# Substitutions in an antibody against CbtA

The target, Escherichia coli cytoskeleton-binding toxin CbtA: MKTLPVLPGQAASSRPSPVEIWQILLSRLLDQHYGLTLNDTPFADERVIEQHIEAGISLCDAVNFLVEKYALVRTDQPGFSACTRSQLINSIDILRARRATGLMTRDNYRTVNNITLGKYPEAK

The starting antibody Fv: VH: QVQLVQSGAEVKKPGSSVKVSCKASGYTFTDSFMSWVRQAPGQGLEYLGIILVKNGAINYNEKFKGRVTITADKSTSTAYMELSSLRSEDTAVYYCARQLIFETPYSENGFVWGQGTMVTVSS VL: DVVMTQSPLSLPVTLGQPASISCRSSQSLQYPLLPDDLYWFQQRPGQSPRRLIYKVSNRDSGVPDRFSGSGSGTDFTLKISRVEAEDVGVYYCMQSLKMPYTFGQGTKLEIK

This is the structural model for those sequences.
Amino acid sequence: MKTLPVLPGQAASSRPSPVEIWQILLSRLLDQHYGLTLNDTPFADERVIEQHIEAGISLCDAVNFLVEKYALVRTDQPGFSACTRSQLINSIDILRARRATGLMTRDNYRTVNNITLGKYPEAK
Amino acid sequence: QVQLVQSGAEVKKPGSSVKVSCKASGYTFTDSFMSWVRQAPGQGLEYLGIILVKNGAINYNEKFKGRVTITADKSTSTAYMELSSLRSEDTAVYYCARQLIFETPYSENGFVWGQGTMVTVSS
Amino acid sequence: DVVMTQSPLSLPVTLGQPASISCRSSQSLQYPLLPDDLYWFQQRPGQSPRRLIYKVSNRDSGVPDRFSGSGSGTDFTLKISRVEAEDVGVYYCMQSLKMPYTFGQGTKLEIK
């Protein structure tokens, strides 16, 4: 598969592309907080992910739009009901997902941070 | 073929409760929302709430919060809606509807309605 | 709640003539990169509602091509290019962007 890598992929690369980072984190966030898979969402289509990255949309905003648009209710909080608490995710949820998926290391911290905040391809 | 078969008509007294069932067939029950909509005689459509069958998560219309309970039984592919503290203005046809979570141009039967259940509340 | 307002509420039409139903939302249904969450339903006399159009302009399976939907943001339209006798009934728009999902008041289509 041909992608626009964050870092150059020579003959082989172990570093995930921006799209792959979104796939990993979206899959984790959807499963952890809503009991859904990536394939249950429009983000099953890699082109949709690419468009969101290119538009500079943050990962948090993309998930929260799904929550509002499809009336998703968090399942990882007491009382699975929209009437009890906000159903949105926040920056702490993003950081926890990054930690759980190995996307908070010295080698990837800055790159993943930029991608999830909608700042790709900007790196300074 | 997607089908939703609802329980029969009910006549209830004010202050009682009603529980309407909705038996689903022709699709994977856990891959969809099940929603409930009512229609008072001669009136428009009013949304009661929605359950994501896969995980049991529910969103209720605030207007009915506290009186409506929506559940789903995965083993029988049946959804239920219970409305308590009935009043005469709750007289309506109650519909279940199956909604796909996400639709593509190739999706079929993304929103299918049951036949409706008439609930009459009278003294 | 998002308020959906239909016009007209009553629509007498001569057979074979076009019909147009307007639906306006109290807030924008747009989200970047995704279609607006605007749906059209038909309820024939004595029957359950049936979805005609999803995501503004996509016809459901089995819906005749004389039905078309259009619009964006807050303003949406259902058109019937040539009304037939079986088109009699009440038509509803619905938004599913924000809970609770809300319907327009309905437009009763009748043959003159």
């Amino acid at each position: 598969m041909k992608t626009l890598p964050v870092l150059p992929g020579q003959a082989a690369s172990s570093r995930p592309s921006p799209v792959e980072i979104w796939q990993i984190l979206l899959s984790r966030l959807l499963d952890q907080h809503y009991g859904l898979t990536l394939n249950d969402t429009p983000f099953a289509d890699e082109r949709v992910i690419e468009q969101h990255i290119e538009a500079g949309i943050s990962l948090c905003d993309a998930v929260n739009f799904l929550v509002e648009k499809y009336a998703l209710v968090r399942t990882d909080q007491p009382g699975f009901s929209a009437c009890t608490r906000s159903q949105l995710i926040n920056s702490i949820d993003i950081l926890r997902a990054r930690r759980a998926t190995g996307l908070m290391t010295r080698d990837n911290y800055r790159t993943v941070n930029n991608i999830t905040l909608g700042k790709y391809p900007e790196a300074k | 073929q997607v089908q939703l078969v609802q329980s029969g008509a009910e006549v209830k007294k004010p202050g009682s409760s009603v529980k309407v069932s909705c038996k689903a067939s022709g699709y994977t029950f856990t891959d969809s929302f099940m929603s409930w909509v009512r229609q008072a005689p001669g009136q428009g459509l009013e949304y009661l709430g929605i359950i994501l069958v896969k995980n049991g998560a529910i969103n209720y219309n605030e207007k009915f919060k506290g009186r409506v309970t929506i559940t789903a039984d995965k083993s029988t592919s049946t959804a239920y809606m219970e409305l308590s503290s009935l009043r005469s203005e709750d007289t309506a046809v109650y519909y279940c509807a199956r909604q796909l979570i996400f639709e593509t141009p190739y999706s079929e039967n993304g929103f299918v309605w049951g036949q409706g259940t008439m609930v009459t509340v009278s003294s | 709640d998002v308020v959906m307002t239909q016009s007209p509420l009553s629509l007498p039409v001569t057979l074979g003539q076009p019909a147009s139903i307007s639906c306006r939302s109290s807030q924008s249904l747009q989200y970047p990169l995704l279609p607006d969450d605007l749906y059209w339903f038909q309820q024939r006399p004595g029957q359950s509602p049936r979805r005609l159009i999803y995501k503004v302009s996509n016809r459901d399976s089995g819906v005749p091509d004389r039905f078309s939907g259009s619009g964006s943001g807050t303003d949406f339209t259902l058109k019937i290019s040539r009304v037939e006798a079986e088109d009699v009934g009440v038509y509803y728009c619905m938004q599913s962007l924000k809970m609770p999902y809300t319907f327009g008041q309905g437009t009763k289509l009748e043959i003159k």

The site is largely helical. Heavy-chain loops meet CbtA around Tyr34 to Pro42 and Tyr70 to Val73, while light-chain residues reach its Gln51, His52, Phe65 and Lys69. Numbering runs sequentially along each chain, without an antibody numbering scheme.

All structures and binding outcomes here are computed, not measured. Each candidate is built on and compared with the reference, the best design so far.

## Heavy-chain F33M + A57N + F102Y

Heavy-chain Phe33 rests on target Tyr70, Ala57 on Val73, and Phe102 on Asp40, Thr41, Pro42 and Tyr70. What does replacing all three do?

Result: Predicted binding is improved, and this candidate becomes the reference. Heavy-chain Asn57 hydrogen-bonds to the target backbone at Ala71 and Val73. Met33 keeps target Tyr70, while Tyr102 retains only Asp40 through Pro42. The amide's new bonds plausibly help, though no substitution is isolated.

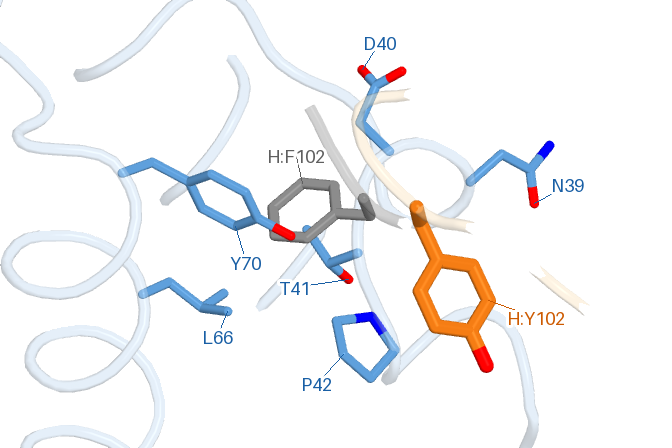
Heavy-chain F102Y, old side chain gray and new orange, with target residues including Asp40, Pro42 and Tyr70 in blue. Throughout, dashed lines are the polar contacts of just the one model drawn; the discussion ignores those that don't recur across predictions.

## Heavy-chain K54Q

Heavy-chain Lys54 forms a salt bridge with target Asp40. How does neutral glutamine compare?

Result: A large predicted loss, so lysine stays. Gln54 cannot be placed reliably, leaving its contacts unknown, but removing the positive charge opposite Asp40 is the likely cause.

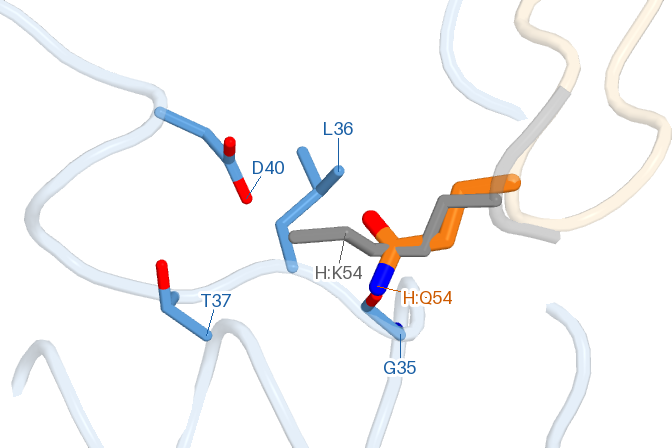
Heavy-chain K54Q with target Leu36, Thr37 and Asp40.

## Light-chain P32L + L34I

Light-chain Pro32 grazes target His52, and Leu34 lies against target Pro42 and Phe65. What follows from changing both?

Result: The candidate is predicted to bind more tightly and is carried forward. Leu32 covers target His52, Ile57 and Phe65, Ile34 adds His52, and the light-chain Leu33 backbone hydrogen-bonds to that histidine. Fuller burial of this largely nonpolar patch may explain the gain.

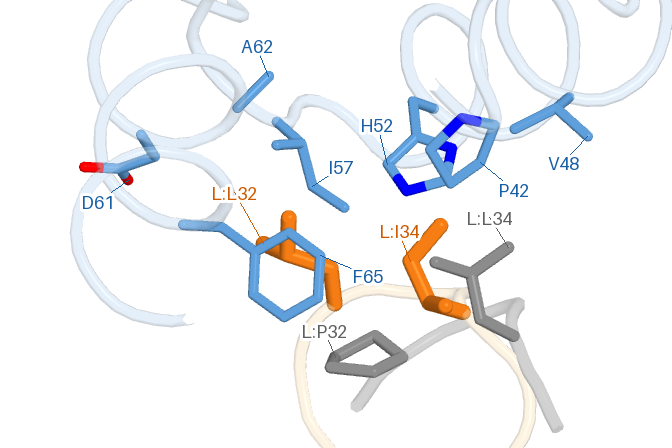
Light-chain P32L + L34I with target Pro42, His52, Ile57 and Phe65.

## Heavy-chain L52I + light-chain L32V + L33G + S96A

Heavy-chain Leu52 touches target Leu36. Light-chain Leu32 and Leu33 together cover target Gln51, His52, Ile57 and Phe65, and the Ser96 backbone bonds to target Lys69. How does this combination fare?

Result: The modelled interface improves, and all four substitutions are kept. Heavy-chain Ile52 and light-chain Gly33 make only faint contact. Light-chain Val32 meets target Gln51, His52 and Ile57, and Ala96 preserves the backbone bond. New hydrogen bonds join light-chain Tyr31 to target His52 and light-chain Met99 to Lys69. Smaller side chains may let the loops settle differently, but individual contributions are unresolved.

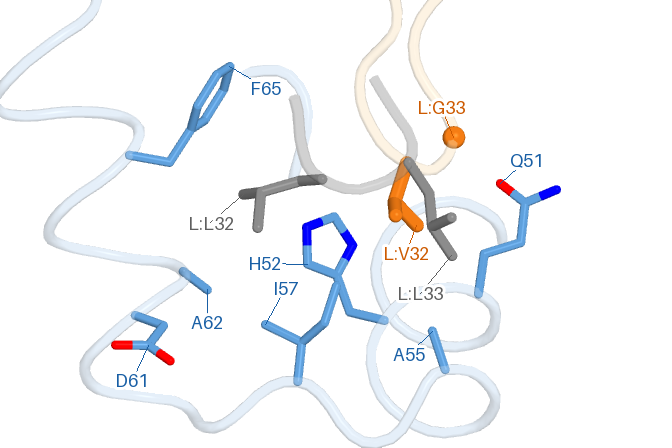
Light-chain L32V + L33G with target Gln51, His52 and Ile57.

## Heavy-chain Y102F + light-chain V32L

Heavy-chain Tyr102 lies along target Asp40 to Pro42, and light-chain Val32 contacts target Gln51, His52 and Ile57. What happens when both revert to earlier residues?

Result: This candidate is expected to be a weaker binder and is dropped. Phe102 keeps the same partners, but Leu32 misses Ile57. Heavy-chain Met33 also leaves target Tyr70, and light-chain Leu97 leaves Phe65, suggesting a cost spread across the interface.

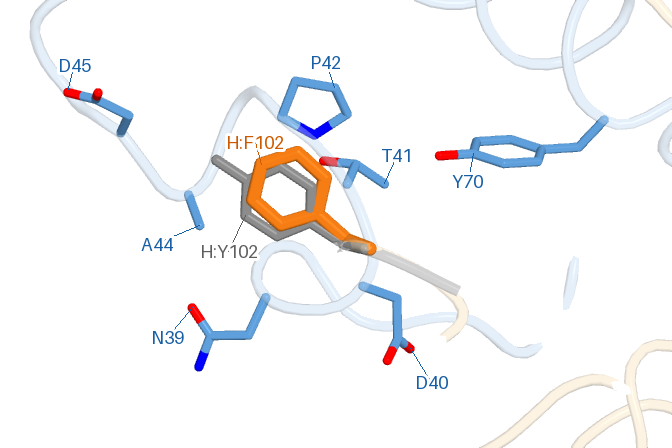
Heavy-chain Y102F with target Asp40, Thr41 and Pro42.

## Heavy-chain N55M + N57F + light-chain K98Q

Heavy-chain Asn55 and Asn57 hydrogen-bond to the target backbone at Tyr34 and Ala71, respectively. Light-chain Lys98 skims target Glu68 and Lys69. What is the effect of replacing them?

Result: Predicted binding is sharply reduced, and the reference stands. Met55 and Phe57 sit against the same target stretches without those hydrogen bonds, while Gln98 remains peripheral. Nonpolar contact seems a poor replacement for amides that pair with backbone groups.

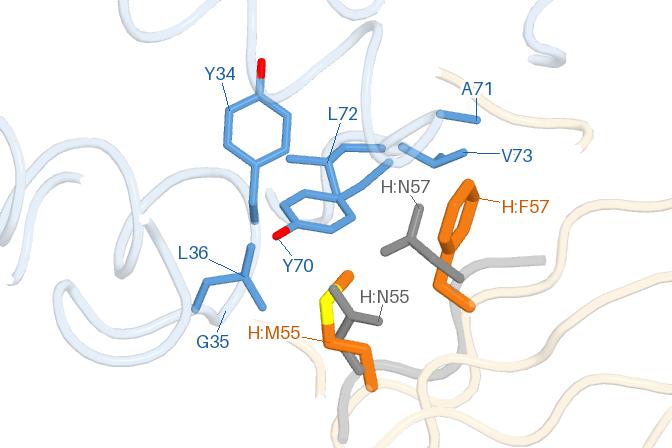
Heavy-chain N55M + N57F with target Tyr34, Leu36, Ala71 and Val73.

## Light-chain M99A

Light-chain Met99 leans on target Tyr70 and Ala71 and shares a backbone hydrogen bond with Lys69. What does shortening it do?

Result: A slight predicted gain makes this the reference. Ala99 gives up Tyr70 but adds a backbone bond with target Glu68, and light-chain Tyr101 now bonds to the Lys69 backbone. Less bulk may let the main chains pair more closely.

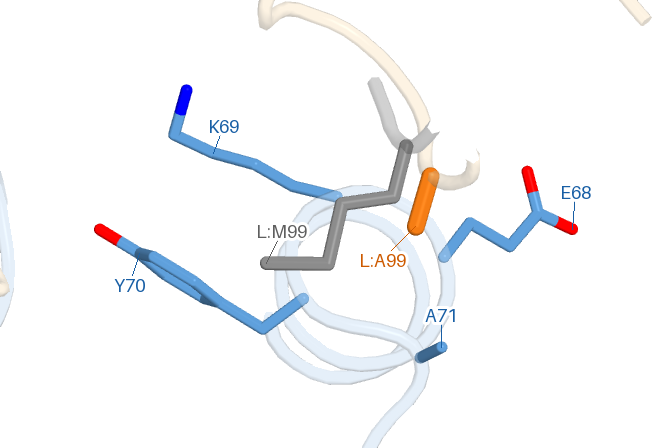
Light-chain M99A with target Glu68 through Ala71.

## Heavy-chain I101L + light-chain A99M

Heavy-chain Ile101 contacts target Asp40 and Tyr70, while light-chain Ala99 touches target Ala71 and bonds to Glu68 and Lys69. How do leucine and methionine compare?

Result: Predicted binding is essentially unchanged, and neither is adopted. Leu101 keeps its backbone bond to Tyr70 but no longer nestles against it, whereas Met99 regains that contact. These shifts may offset each other.

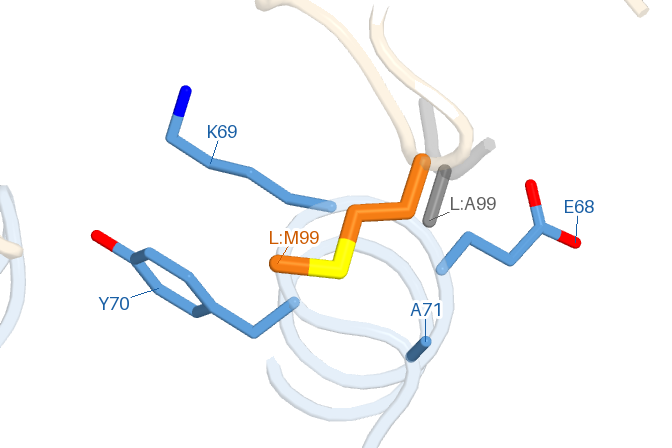
Light-chain A99M with target Glu68 through Ala71.

## Heavy-chain Y102F + Y106R + light-chain V32Y + I34L

Heavy-chain Tyr102 covers target Asp40 to Pro42, and heavy-chain Tyr106 has no stable partner. Light-chain Val32 meets target Gln51, His52 and Ile57, and Ile34 meets Pro42 and Phe65. Where does this set lead?

Result: The modelled interface deteriorates greatly, so none is kept. Phe102 loses Asp40, Tyr32 trades Gln51 and His52 for target Ala55, Leu34 adds target Val48, and Arg106 stays unengaged. Heavy-chain Lys54 also fits less snugly against Asp40. The bulky Tyr32 ring may shift the fit, though other substitutions could be responsible.

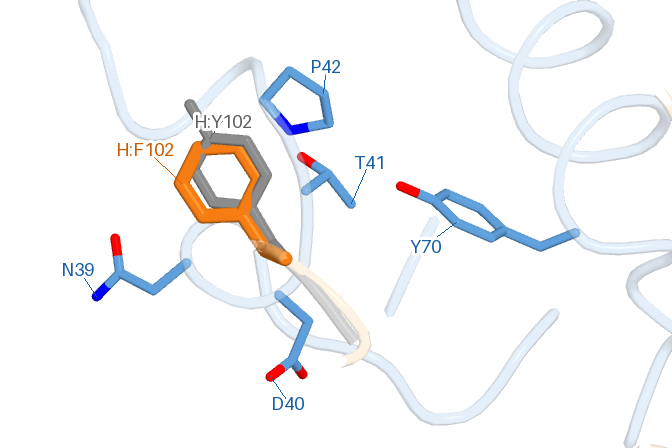
Heavy-chain Y102F with target Asp40, Pro42 and Tyr70.

## Light-chain Q30K

Light-chain Gln30 makes no lasting contact with CbtA. What does a positive charge here do?

Result: Predicted binding stays about level, and glutamine is retained. Light-chain Lys98 picks up target Glu68, but Lys30 itself finds no partner, probably because it lies too far away.

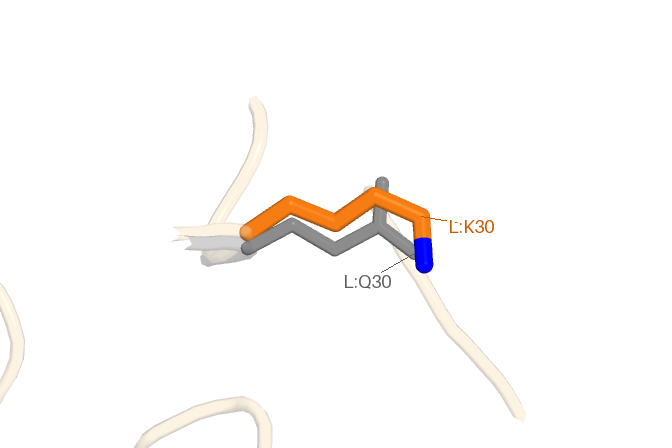
Light-chain Q30K, with no target residue near enough to draw.

## Light-chain G33D + Y101Q

Light-chain Gly33 brushes target Val48 and Gln51, and Tyr101 hydrogen-bonds to the target backbone at Lys69. How does this pair of substitutions fare?

Result: The candidate is predicted to bind more weakly and is set aside. Asp33 hardly reaches Gln51, Gln101 has no consistent contact, and heavy-chain Ile101 loses its hold on target Tyr70. Glutamine may be too short to replace the tyrosine's bond, although aspartate could also contribute.

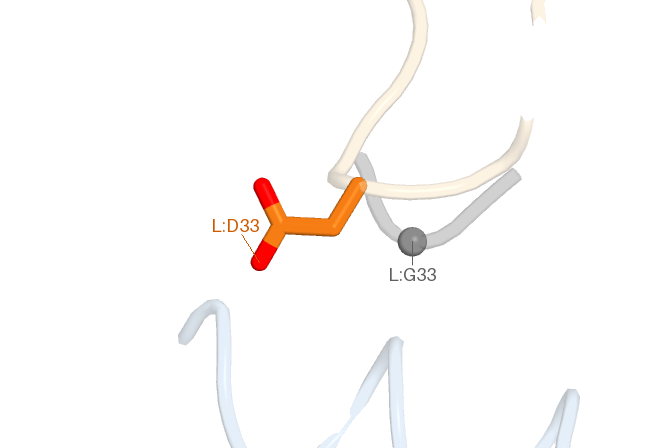
Light-chain G33D, with the old binder overlaid on the new pose and no target residue near enough to draw.

## Light-chain Y31K + A99Y

Light-chain Tyr31 lies against target His52 and Phe65, hydrogen-bonding to the histidine. Ala99 pairs with the target backbone at Glu68 and Lys69. What do lysine and tyrosine bring?

Result: A predicted loss leaves the reference in place. Lys31 keeps the hydrogen bond and Phe65 but not the broader His52 contact, and Tyr99 loses the Lys69 bond. Either the missing ring at 31 or the added one at 99 could be responsible.

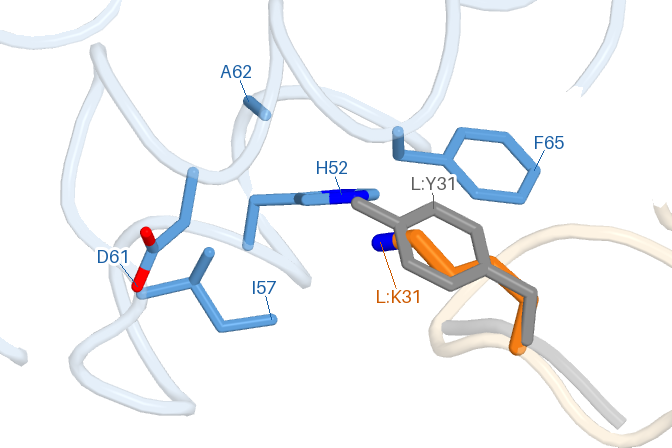
Light-chain Y31K with target His52, Asp61 and Phe65.

## Light-chain Y31M + A96K

Light-chain Tyr31 engages target His52 and Phe65, and the Ala96 backbone bonds to target Lys69. What happens with methionine and lysine?

Result: Predicted binding is reduced, and neither is retained. Met31 touches only Phe65, from which light-chain Ile34 and Leu97 withdraw, while Lys96 keeps the backbone bond. Losing the tyrosine's ring and hydroxyl probably hurts, as might a positive charge near Lys69.

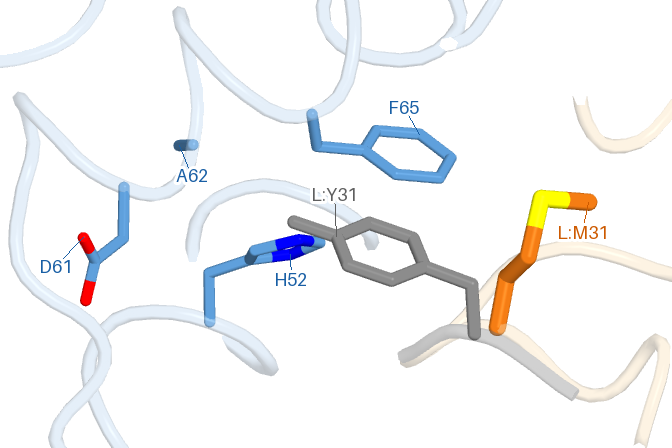
Light-chain Y31M with target His52 and Phe65.

## Heavy-chain N55I + N59L

Heavy-chain Asn55 bonds to the backbone of target Tyr34, and Asn59 rests on target Ala71. How do branched nonpolar residues compare?

Result: The modelled interface deteriorates, so both asparagines stay. Ile55 contacts target Gly35 and Leu36 without the hydrogen bond, and Leu59 scarcely meets Ala71. Light-chain Ala99 also loses its backbone pairing. The missing polar contacts offer a likely explanation.

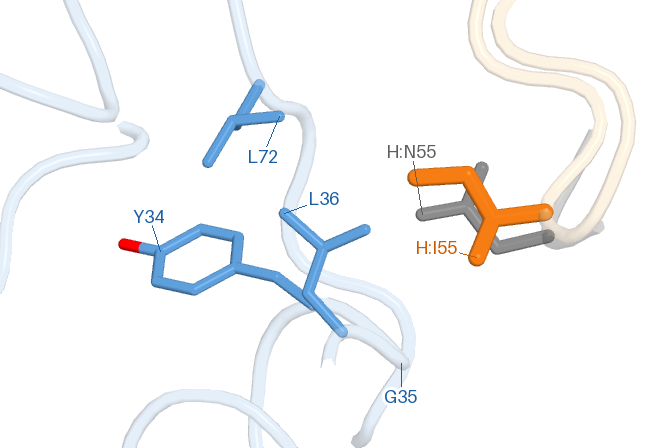
Heavy-chain N55I with target Tyr34, Gly35 and Leu36.

## Heavy-chain I52V

Heavy-chain Ile52 lightly touches target Leu36, Tyr70 and Leu72. What does trimming one carbon do?

Result: The candidate is expected to be a much weaker binder, and isoleucine stays. Val52 no longer reaches Leu72, heavy-chain Lys54 sits less closely against target Asp40, and heavy-chain Asn57 loses its bond to target Ala71. Direct contacts hardly explain so large an effect; the longer side chain may brace its loop.

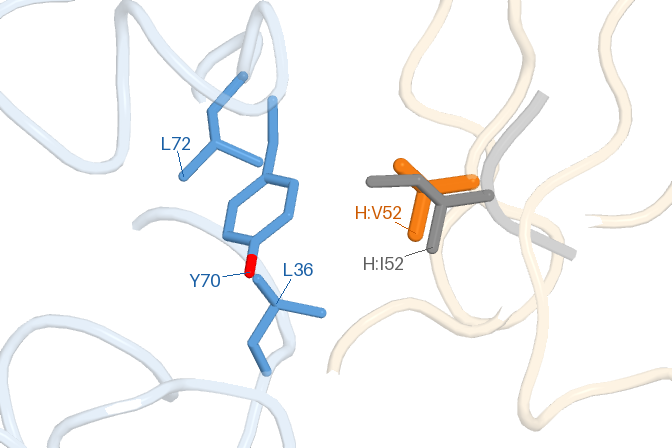
Heavy-chain I52V with target Leu36, Tyr70 and Leu72.

## Heavy-chain N57V + light-chain I34L

Heavy-chain Asn57 bonds to the target backbone at Ala71 and Val73, while light-chain Ile34 contacts target Pro42 and Phe65. What comes of exchanging them?

Result: A large predicted loss, and the reference holds. Val57 touches target Leu72 and Val73, but its side chain cannot hydrogen-bond. Leu34 adds target Val48, while heavy-chain Lys54 and Ile101 loosen around target Asp40. The lost amide is a plausible cause, but I34L also appeared in another large predicted loss.

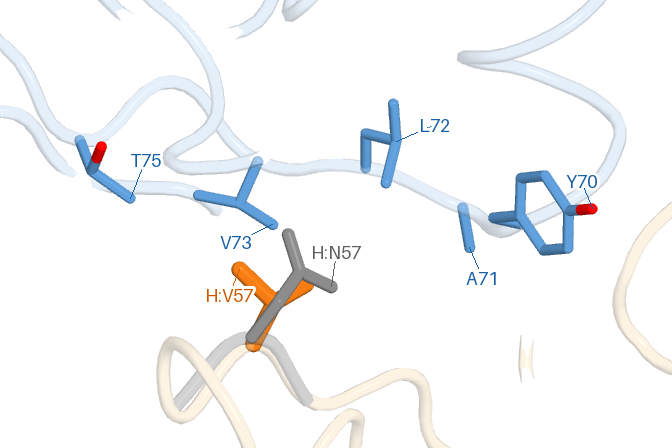
Heavy-chain N57V with target Ala71, Leu72 and Val73.

## The final design

The best design is the reference established by light-chain M99A. It carries heavy-chain F33M + L52I + A57N + F102Y and light-chain P32V + L33G + L34I + S96A + M99A. Its interface is confidently modelled, and it is predicted to bind far more tightly than the starting antibody.

Final sequence: VH: QVQLVQSGAEVKKPGSSVKVSCKASGYTFTDSMMSWVRQAPGQGLEYLGIIIVKNGNINYNEKFKGRVTITADKSTSTAYMELSSLRSEDTAVYYCARQLIYETPYSENGFVWGQGTMVTVSS VL: DVVMTQSPLSLPVTLGQPASISCRSSQSLQYVGIPDDLYWFQQRPGQSPRRLIYKVSNRDSGVPDRFSGSGSGTDFTLKISRVEAEDVGVYYCMQALKAPYTFGQGTKLEIK

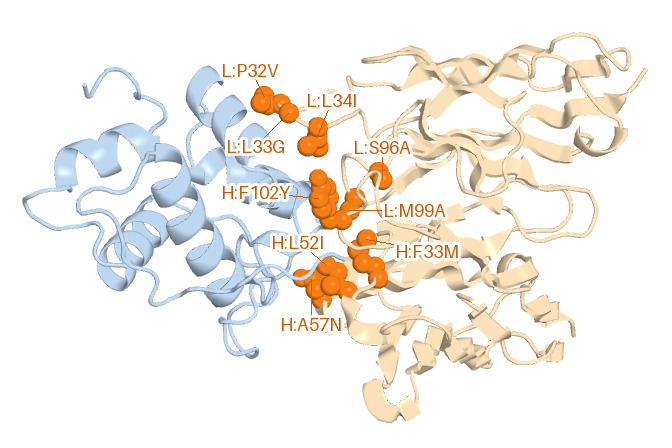
The whole final complex, target pale blue and binder pale orange, with side chains that differ from the start as orange spheres.

## What CbtA wants from a binder

On the heavy-chain side, the predictions favor a positive Lys54 opposite target Asp40 and isoleucine over valine at 52, both supported by single substitutions. They also favor amides at 55 and 57 for bonding to the target backbone, nonpolar Met33 and Ile101 against target Tyr70, and Tyr102 along target Asp40 to Pro42, although that evidence comes from combined changes.

On the light-chain side, they favor aromatic Tyr31 with compact Val32, Gly33 and Ile34 around the target's His52, Ile57 and Phe65 patch. Target Lys69 is held by a salt bridge from light-chain Asp37, which was never varied, and by hydrogen bonds from light-chain Ala96, Ala99 and Tyr101. Of these preferences, only the slight advantage of a small residue at 99 is isolated.

The predictions argue against neutralizing heavy-chain Lys54, shortening heavy-chain Ile52, swapping the backbone-binding asparagines for nonpolar residues, or removing the interface tyrosines.